The target is an NAD-dependent epimerase/dehydratase from Nocardioidaceae.

Target sequence: MTASLRRVKVLVTGSAGSIGRVVSLGLADRGHVVVGLDRVPQPDGEDGAWYTVDATDPDAVAAVFEEERVDAVVHLAGHPGEASLRDSLTSHVVSTGALLDAAVEHDVRRFVYASSNHAVGRTPRAGLGDDLLGTDVRPRPDTYYGVSKVAAEALLSLYADRHDIDAVACRIGSFLERPETMRQLATWLSHDDCVRMVEAALTAPAPGFAVLYGISRNTRAWWDLEPGRALGYEPQDDAEDFAASVAPGPADQAEAAHVGGPYATADLERPALDRSS

Starting minibinder: MSEEVYVRFEDAEDGVSYAEVRKSPSSPNDDLLEAIFFKDGKIANVRVFYDFDDFLEYAREKYPNYKIER

Folding the sequences together gives this model.
């Protein structure tokens, strides 16, 4: 389509969070209709339908789908950071399952998921040579958070095969207004490119189950952008524009060694068990 | 680039000597921080905090001889 964009009515979970606000505003600016879903009330000054719902409650999720007729789901909700294995699985996997079940029941056939680089976070950079890291590498999480993202990706794959839905997992890098560390010069995802990524995932013709790396077109990138480009994702921003303002730090070498940066270092005494909440 | 905060720990029993506290790029929620803890120049731990007061509450309990560097 060279002259028009398809309009999509989208349920966005985690819509009060930083990615959720950027995606919701960006999709609305592009002519899509956004329905918000979050455990917290709608932020002041925002318009549109909103559901104050815990996405881990399948009955509450089902009730939202009974009331709203949406075309697609963008699932961003989840507990930030590292938690116990049980809490991570509940937050990220149970919620994904509840949303997928409701989507199937209501013939919603497009599902976009905020996965993470931490799903493959223990993948070393060493050994790639000149190659870019593809999306077909084995699951290699660095944390319980990463384990939960692997499991959610598996749910997307299962539902895509079983119920013939289009499910796109976006392994997000470093979502920030601007890069602040040397690692982020490779892993940055700009606000504008995040909207481009989500819109591409929403509108790609029949992707089936697909995985992409959610980063901008960073000069220093070592994760392969071609899976996203195959879906129509064309990042426009480059972290290199900020390189002069990013100072080297003591963690740079350790952070560069694996996909997951500091969460993947060999020196963590209790990498998956240390938790703040 | 003044958004990073460094906190030094004196005589910590676990050998952690400082932390770098910065915006958390791995979490979609607003205002979250991550703290990178260092032992002998190597990363020993990474933790996420809701805000700087949350970090300070943790540091006060675990690292009673902390000093904030600005």

All structures and binding outcomes here are computed, and none has been measured.

## Mutant 1: Leu32

With tryptophan in place of Leu32, in a binder loop, predicted affinity is lower than for the starting design. Neither protein can be placed reliably on the target, so contacts cannot explain the difference. The start remains the incumbent, the best design so far.

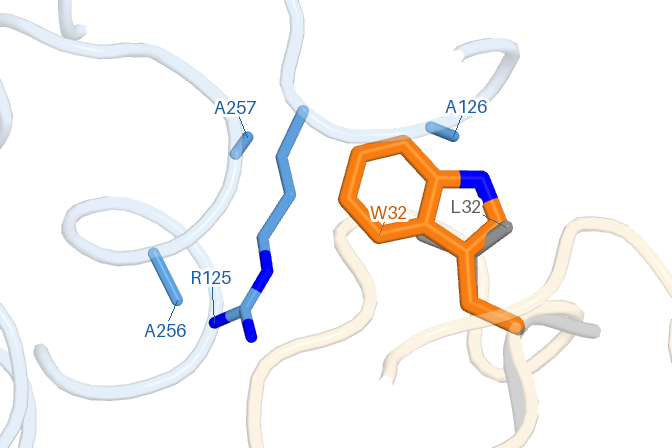
Tryptophan (orange) in place of Leu32 (gray), with target Arg125, Ala126, Ala256 and Ala257 (blue) and the old binder superposed on the new pose. Only one of the repeated predictions is pictured each time, with dashes for its possible hydrogen bonds; only those that persist from model to model count as bonds in the text.

## Mutant 2: Val48

Histidine in place of Val48, on the binder's fourth strand, underperforms in silico. The docking is still uncertain, leaving no structural explanation, and valine stays.

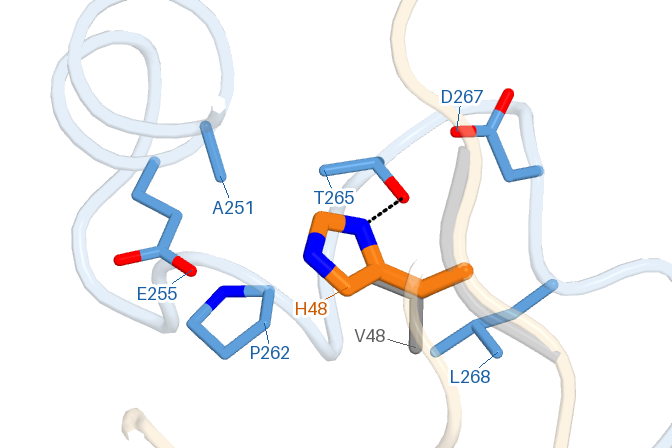
Histidine in place of Val48, with target Glu255, Pro262 and Leu268 and the old binder superposed on the new pose.

## Mutant 3: Pro25

Aspartate in place of Pro25 is expected to enhance affinity greatly. The binder now adopts a well-defined pose, in which this loop residue forms a salt bridge with target Arg183 and hydrogen bonds with target Ser174 and Gln184. Proline's side chain can do neither, so the carboxylate plausibly anchors the loop, perhaps helped by a freer backbone. This mutant becomes the incumbent.

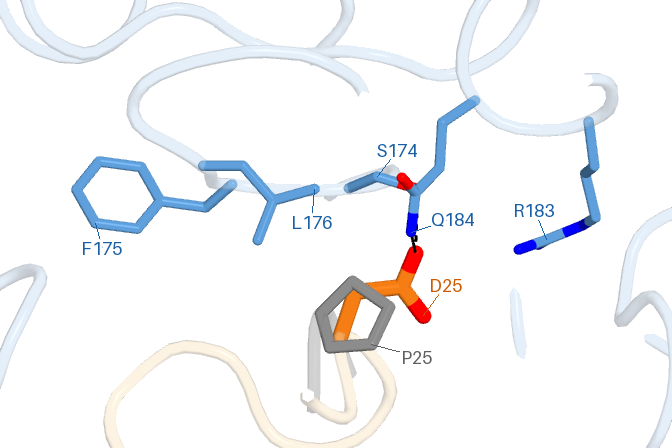
Aspartate in place of Pro25, with target Ser174, Arg183 and Gln184.

## Mutant 4: Asn29

Serine in place of Asn29, in the same loop, is disfavored by the calculation. Asparagine hydrogen bonds to the backbone of target Gly14, Ser18, Ile19 and Gly20, whereas serine only grazes target Ser18 and Pro80. A short hydroxyl probably cannot reproduce the network of an amide, so Asn29 is kept.

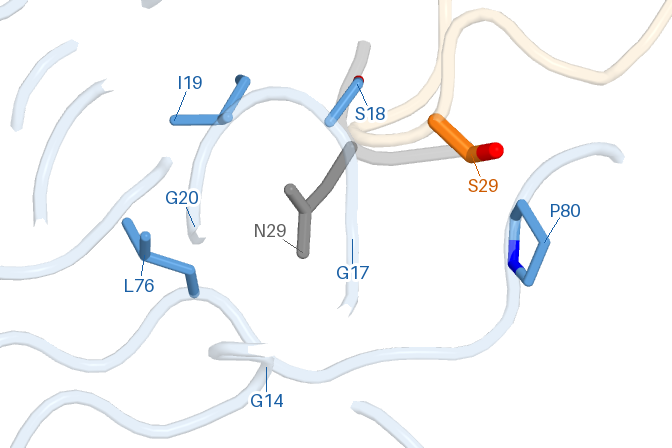
Serine in place of Asn29, with target Gly14, Ser18, Ile19 and Gly20.

## Mutant 5: Val46

Predicted affinity is much lower with methionine in place of Val46. Either side chain extends from the fourth strand onto target Pro262, Tyr263 and Leu268. Elsewhere, binder Glu34 loses its packing against target Tyr263, while binder Leu32 picks up target Pro80. These small shifts do not readily explain so large a penalty. The incumbent stands.

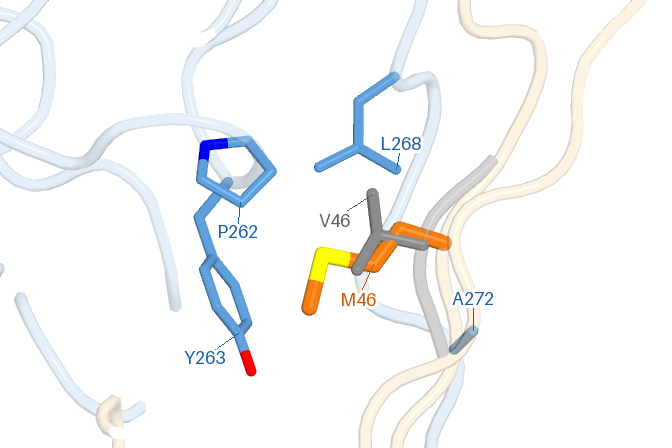
Methionine in place of Val46, with target Pro262, Tyr263, Leu268 and Ala272.

## Mutant 6: Ser26 and Val48

This mutant has methionine in place of Ser26 and leucine in place of Val48, and it outperforms the incumbent in silico. In the loop, Met26 gives up serine's hydrogen bond to target Tyr263 but still lies against that ring and His118, adding packing with target Gly81 and Tyr145. On the fourth strand, Leu48 trades target Tyr263 and Ala272, including a backbone hydrogen bond to the latter, for Gly81 and Glu82.

A flexible, nonpolar methionine should suit those aromatic surroundings, but neither mutation is tested alone, so the credit cannot be divided. Both are carried forward.

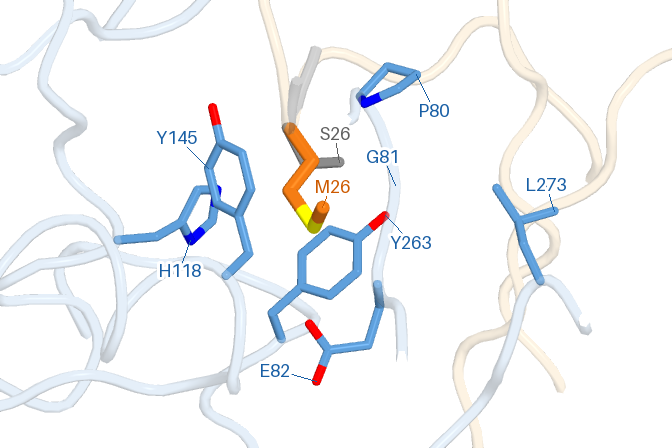
Methionine in place of Ser26, with target Gly81, His118, Tyr145 and Tyr263.

## Mutant 7: Tyr50

Glutamine in place of Tyr50 leaves predicted affinity about the same. The binder's loop tyrosine rests against target Leu273, while glutamine only brushes target Arg275. The ring's contact apparently contributes little, and the incumbent is unchanged.

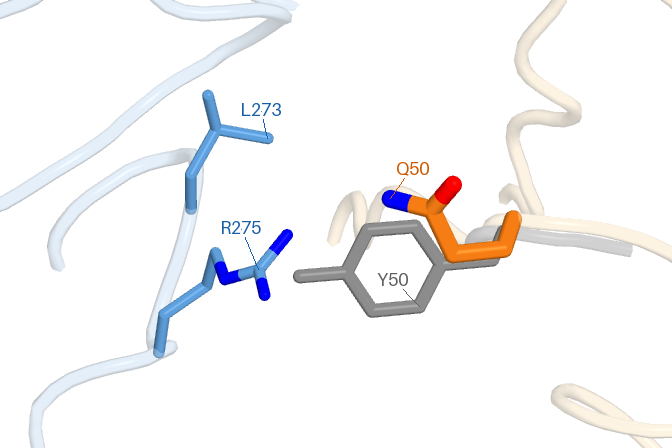
Glutamine in place of Tyr50, with target Leu273 and Arg275.

## Mutant 8: Tyr18 and Lys42

The calculation is essentially indifferent to tryptophan in place of Tyr18 combined with serine in place of Lys42. On the second strand, either aromatic ring covers target Pro250. Position 42, on the fourth, makes no lasting target contact with either side chain. Neither mutation is retained.

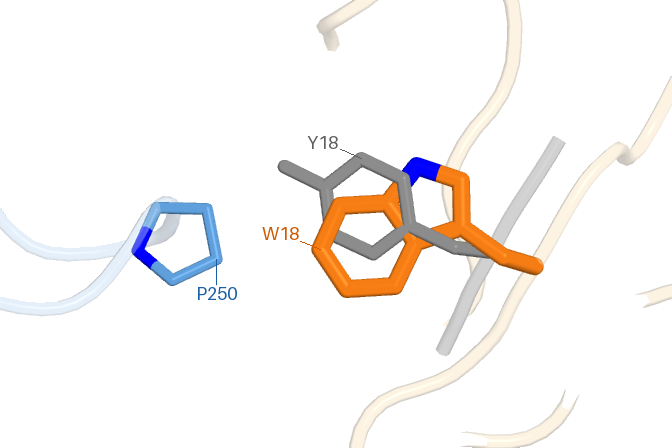
Tryptophan in place of Tyr18, with target Pro250.

## Mutant 9: Val46

Methionine in place of Val46, now in a binder carrying Met26 and Leu48, performs about as well as the incumbent in silico. It again meets target Pro262, Tyr263 and Leu268, as valine does. Binder Leu48 gains target Tyr263, while binder Ile36 and Ile43 lose target Pro262. The earlier penalty thus seems to depend on the surrounding residues, and cannot be put down to methionine's size alone. Valine stays.

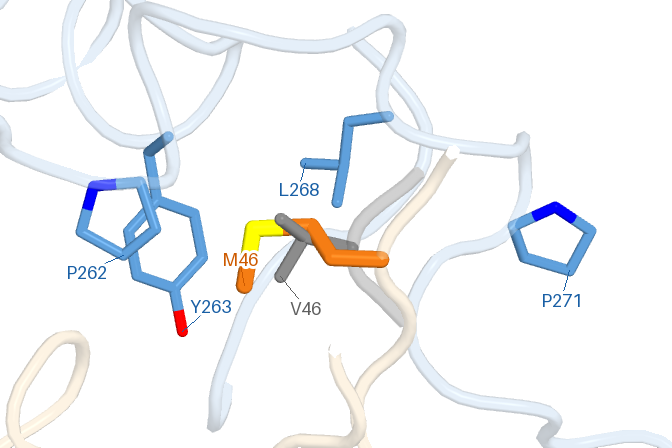
Methionine in place of Val46, with target Pro262, Tyr263, Leu268 and Pro271.

## Mutant 10: Glu4

Isoleucine in place of Glu4, in the binder's N-terminal loop, is favored by the calculation. Both residues only skim target Glu180 and Thr181, and no new contact accounts for the gain. Removing a negative charge near Glu180 may ease repulsion, though that is conjecture. Ile4 joins the incumbent.

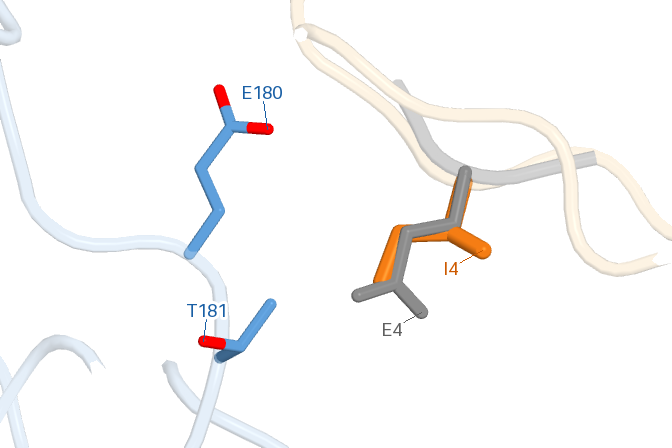
Isoleucine in place of Glu4, with target Glu180 and Thr181.

## Mutant 11: Glu34

Tyrosine in place of Glu34, on the third strand, is expected to reduce affinity sharply. Glutamate hydrogen bonds to target Tyr263, whereas tyrosine bonds to the backbone of target Pro262 and leans on both residues. Binder Met26 and Ser27 also lose their hydrogen bonds to target Tyr145 and Gly81, respectively. The bulky ring may unsettle that loop at a cost its new packing cannot repay. Glu34 is kept.

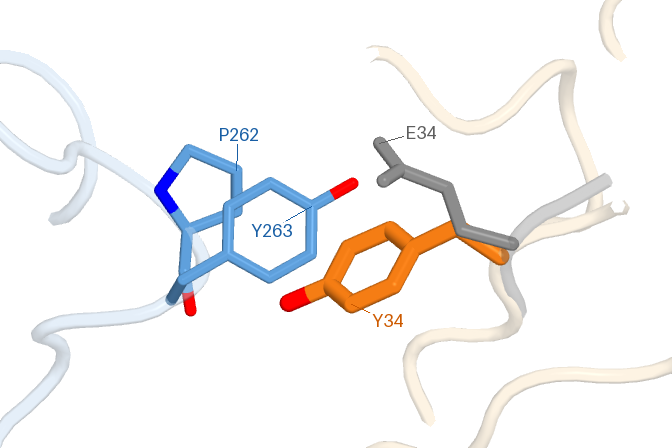
Tyrosine in place of Glu34, with target Pro262 and Tyr263.

## Mutant 12: Leu32

With asparagine in place of Leu32, the binder underperforms in silico. Leucine sits against target Pro80, which asparagine hardly reaches, and binder Ser27 loses its hydrogen bond to the backbone of target Gly81. A polar amide is probably a poorer partner for the proline ring, so leucine remains.

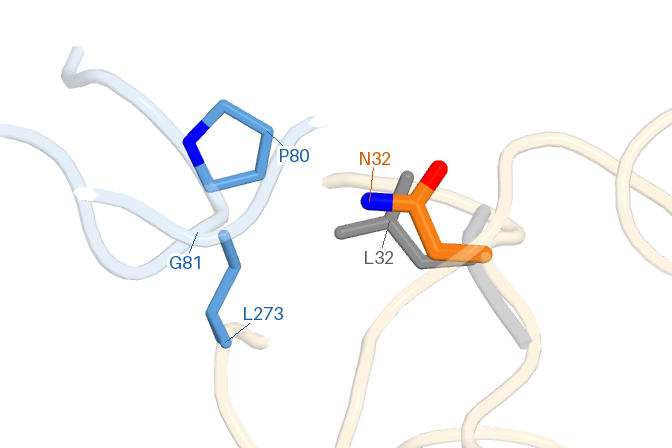
Asparagine in place of Leu32, with target Pro80, Gly81 and Leu273.

## Mutant 13: Ser24 and Ile43

Valine in place of Ser24, together with arginine in place of Ile43, is strongly disfavored by the calculation. In the incumbent, the loop serine hydrogen bonds to target Tyr263 and the fourth-strand isoleucine contacts target Thr265. The mutant no longer docks convincingly. Losing the hydroxyl, adding a long charged side chain, or both could be responsible, and the pair is dropped.

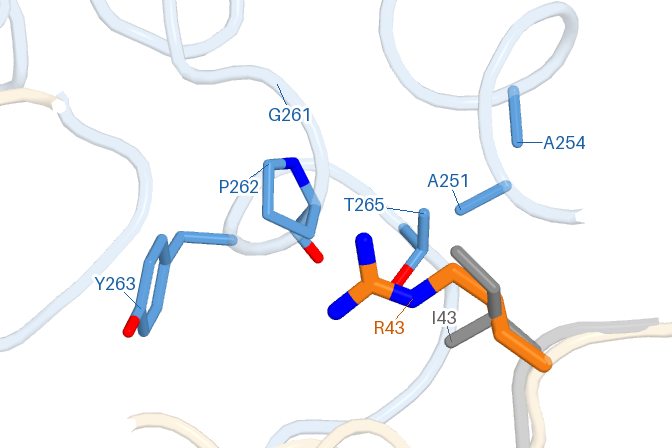
Arginine in place of Ile43, with target Pro262, Tyr263 and Thr265 and the mutant superposed on the earlier design's pose.

## Mutant 14: Ser27 and Ile36

With arginine in place of both Ser27 and Ile36, predicted affinity is far lower. In the loop, Arg27 lies against target Tyr145 but forfeits serine's hydrogen bond to the backbone of target Gly81. On the third strand, Arg36 exchanges packing with target Pro262 for a salt bridge to target Glu255.

Meanwhile, binder Arg22 loses its own bridge to Glu255, and binder Tyr6 and Tyr18 come away from target Pro250. The new ion pair seems merely to displace an existing one, although neither mutation can be blamed separately. The incumbent holds.

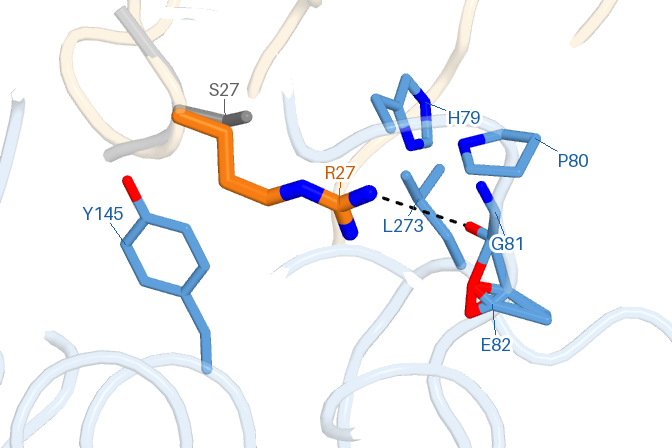
Arginine in place of Ser27, with target Pro80, Gly81 and Tyr145.

## Mutant 15: Arg22

Serine in place of Arg22, on the second strand, is expected to reduce affinity. Arginine runs alongside target Thr181 and pairs with target Glu255, while serine makes no persistent contact. Both length and charge probably matter here, and arginine is retained.

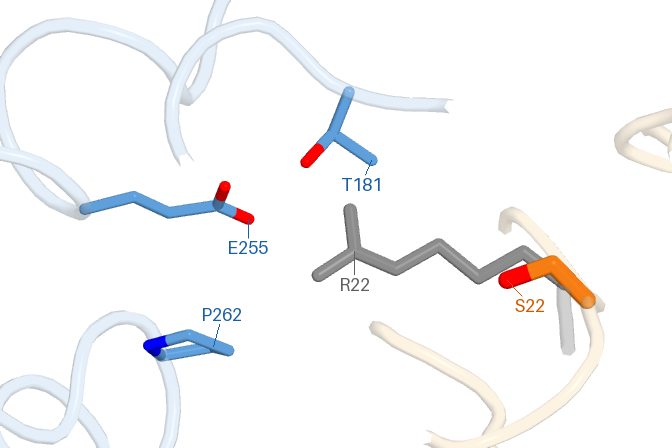
Serine in place of Arg22, with target Thr181 and Glu255.

## Mutant 16: Glu3

Histidine in place of Glu3, in the N-terminal loop, makes little difference to predicted affinity. Histidine touches and hydrogen bonds to target Glu180, which glutamate scarcely contacts. However, binder Glu20 now sits near the like-charged target Glu255. The effects may cancel, or a peripheral hydrogen bond may simply be worth little. The mutation is not kept.

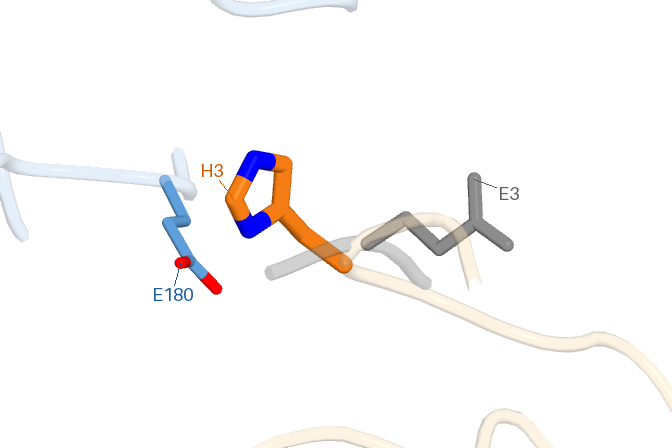
Histidine in place of Glu3, with target Glu180.

## What the predictions favor

The best design carries Ile4, Asp25, Met26 and Leu48. Its interface is modelled with confidence, and its predicted affinity is far higher than that of the start.

Final sequence: MSEIVYVRFEDAEDGVSYAEVRKSDMSPNDDLLEAIFFKDGKIANVRLFYDFDDFLEYAREKYPNYKIER

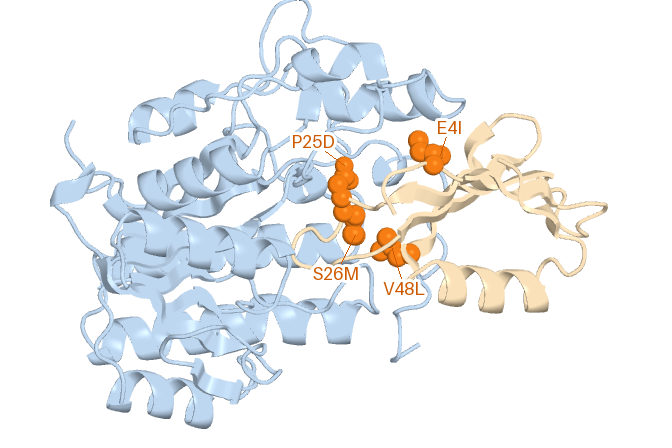
The final complex, with the target pale blue, the binder pale orange and the side chains that differ from the start as orange spheres.

The predictions favor a binder whose loop from Ser24 to Asn29 closely matches the target's chemistry. That means aspartate at 25 for target Arg183, Ser174 and Gln184, and asparagine at 29 for the target backbone around Ser18. Small hydrogen-bonding serines at 24 and 27 and a methionine at 26 among the target's aromatic rings, accompanied by Leu48, also fare well, though the evidence for these comes only from paired mutations.

Beyond that loop, the calculation prefers glutamate at 34 for target Tyr263, a long positive side chain at 22 for target Glu255, leucine at 32 against target Pro80, and isoleucine over glutamate at 4. Binder Ile36, Ile43 and Val46 supply aliphatic packing along the target from Pro262 to Leu268. Positions 3, 18, 42 and 50 tolerate the substitutions tried, without benefit.

The predictions argue against shortening Asn29 or Arg22 to serine, putting a polar amide at 32 or a bulky ring at 34, and using the double mutations that bring arginine into the aliphatic patch. Methionine at 46 is neutral at best and, depending on its neighbors, can carry a large predicted cost.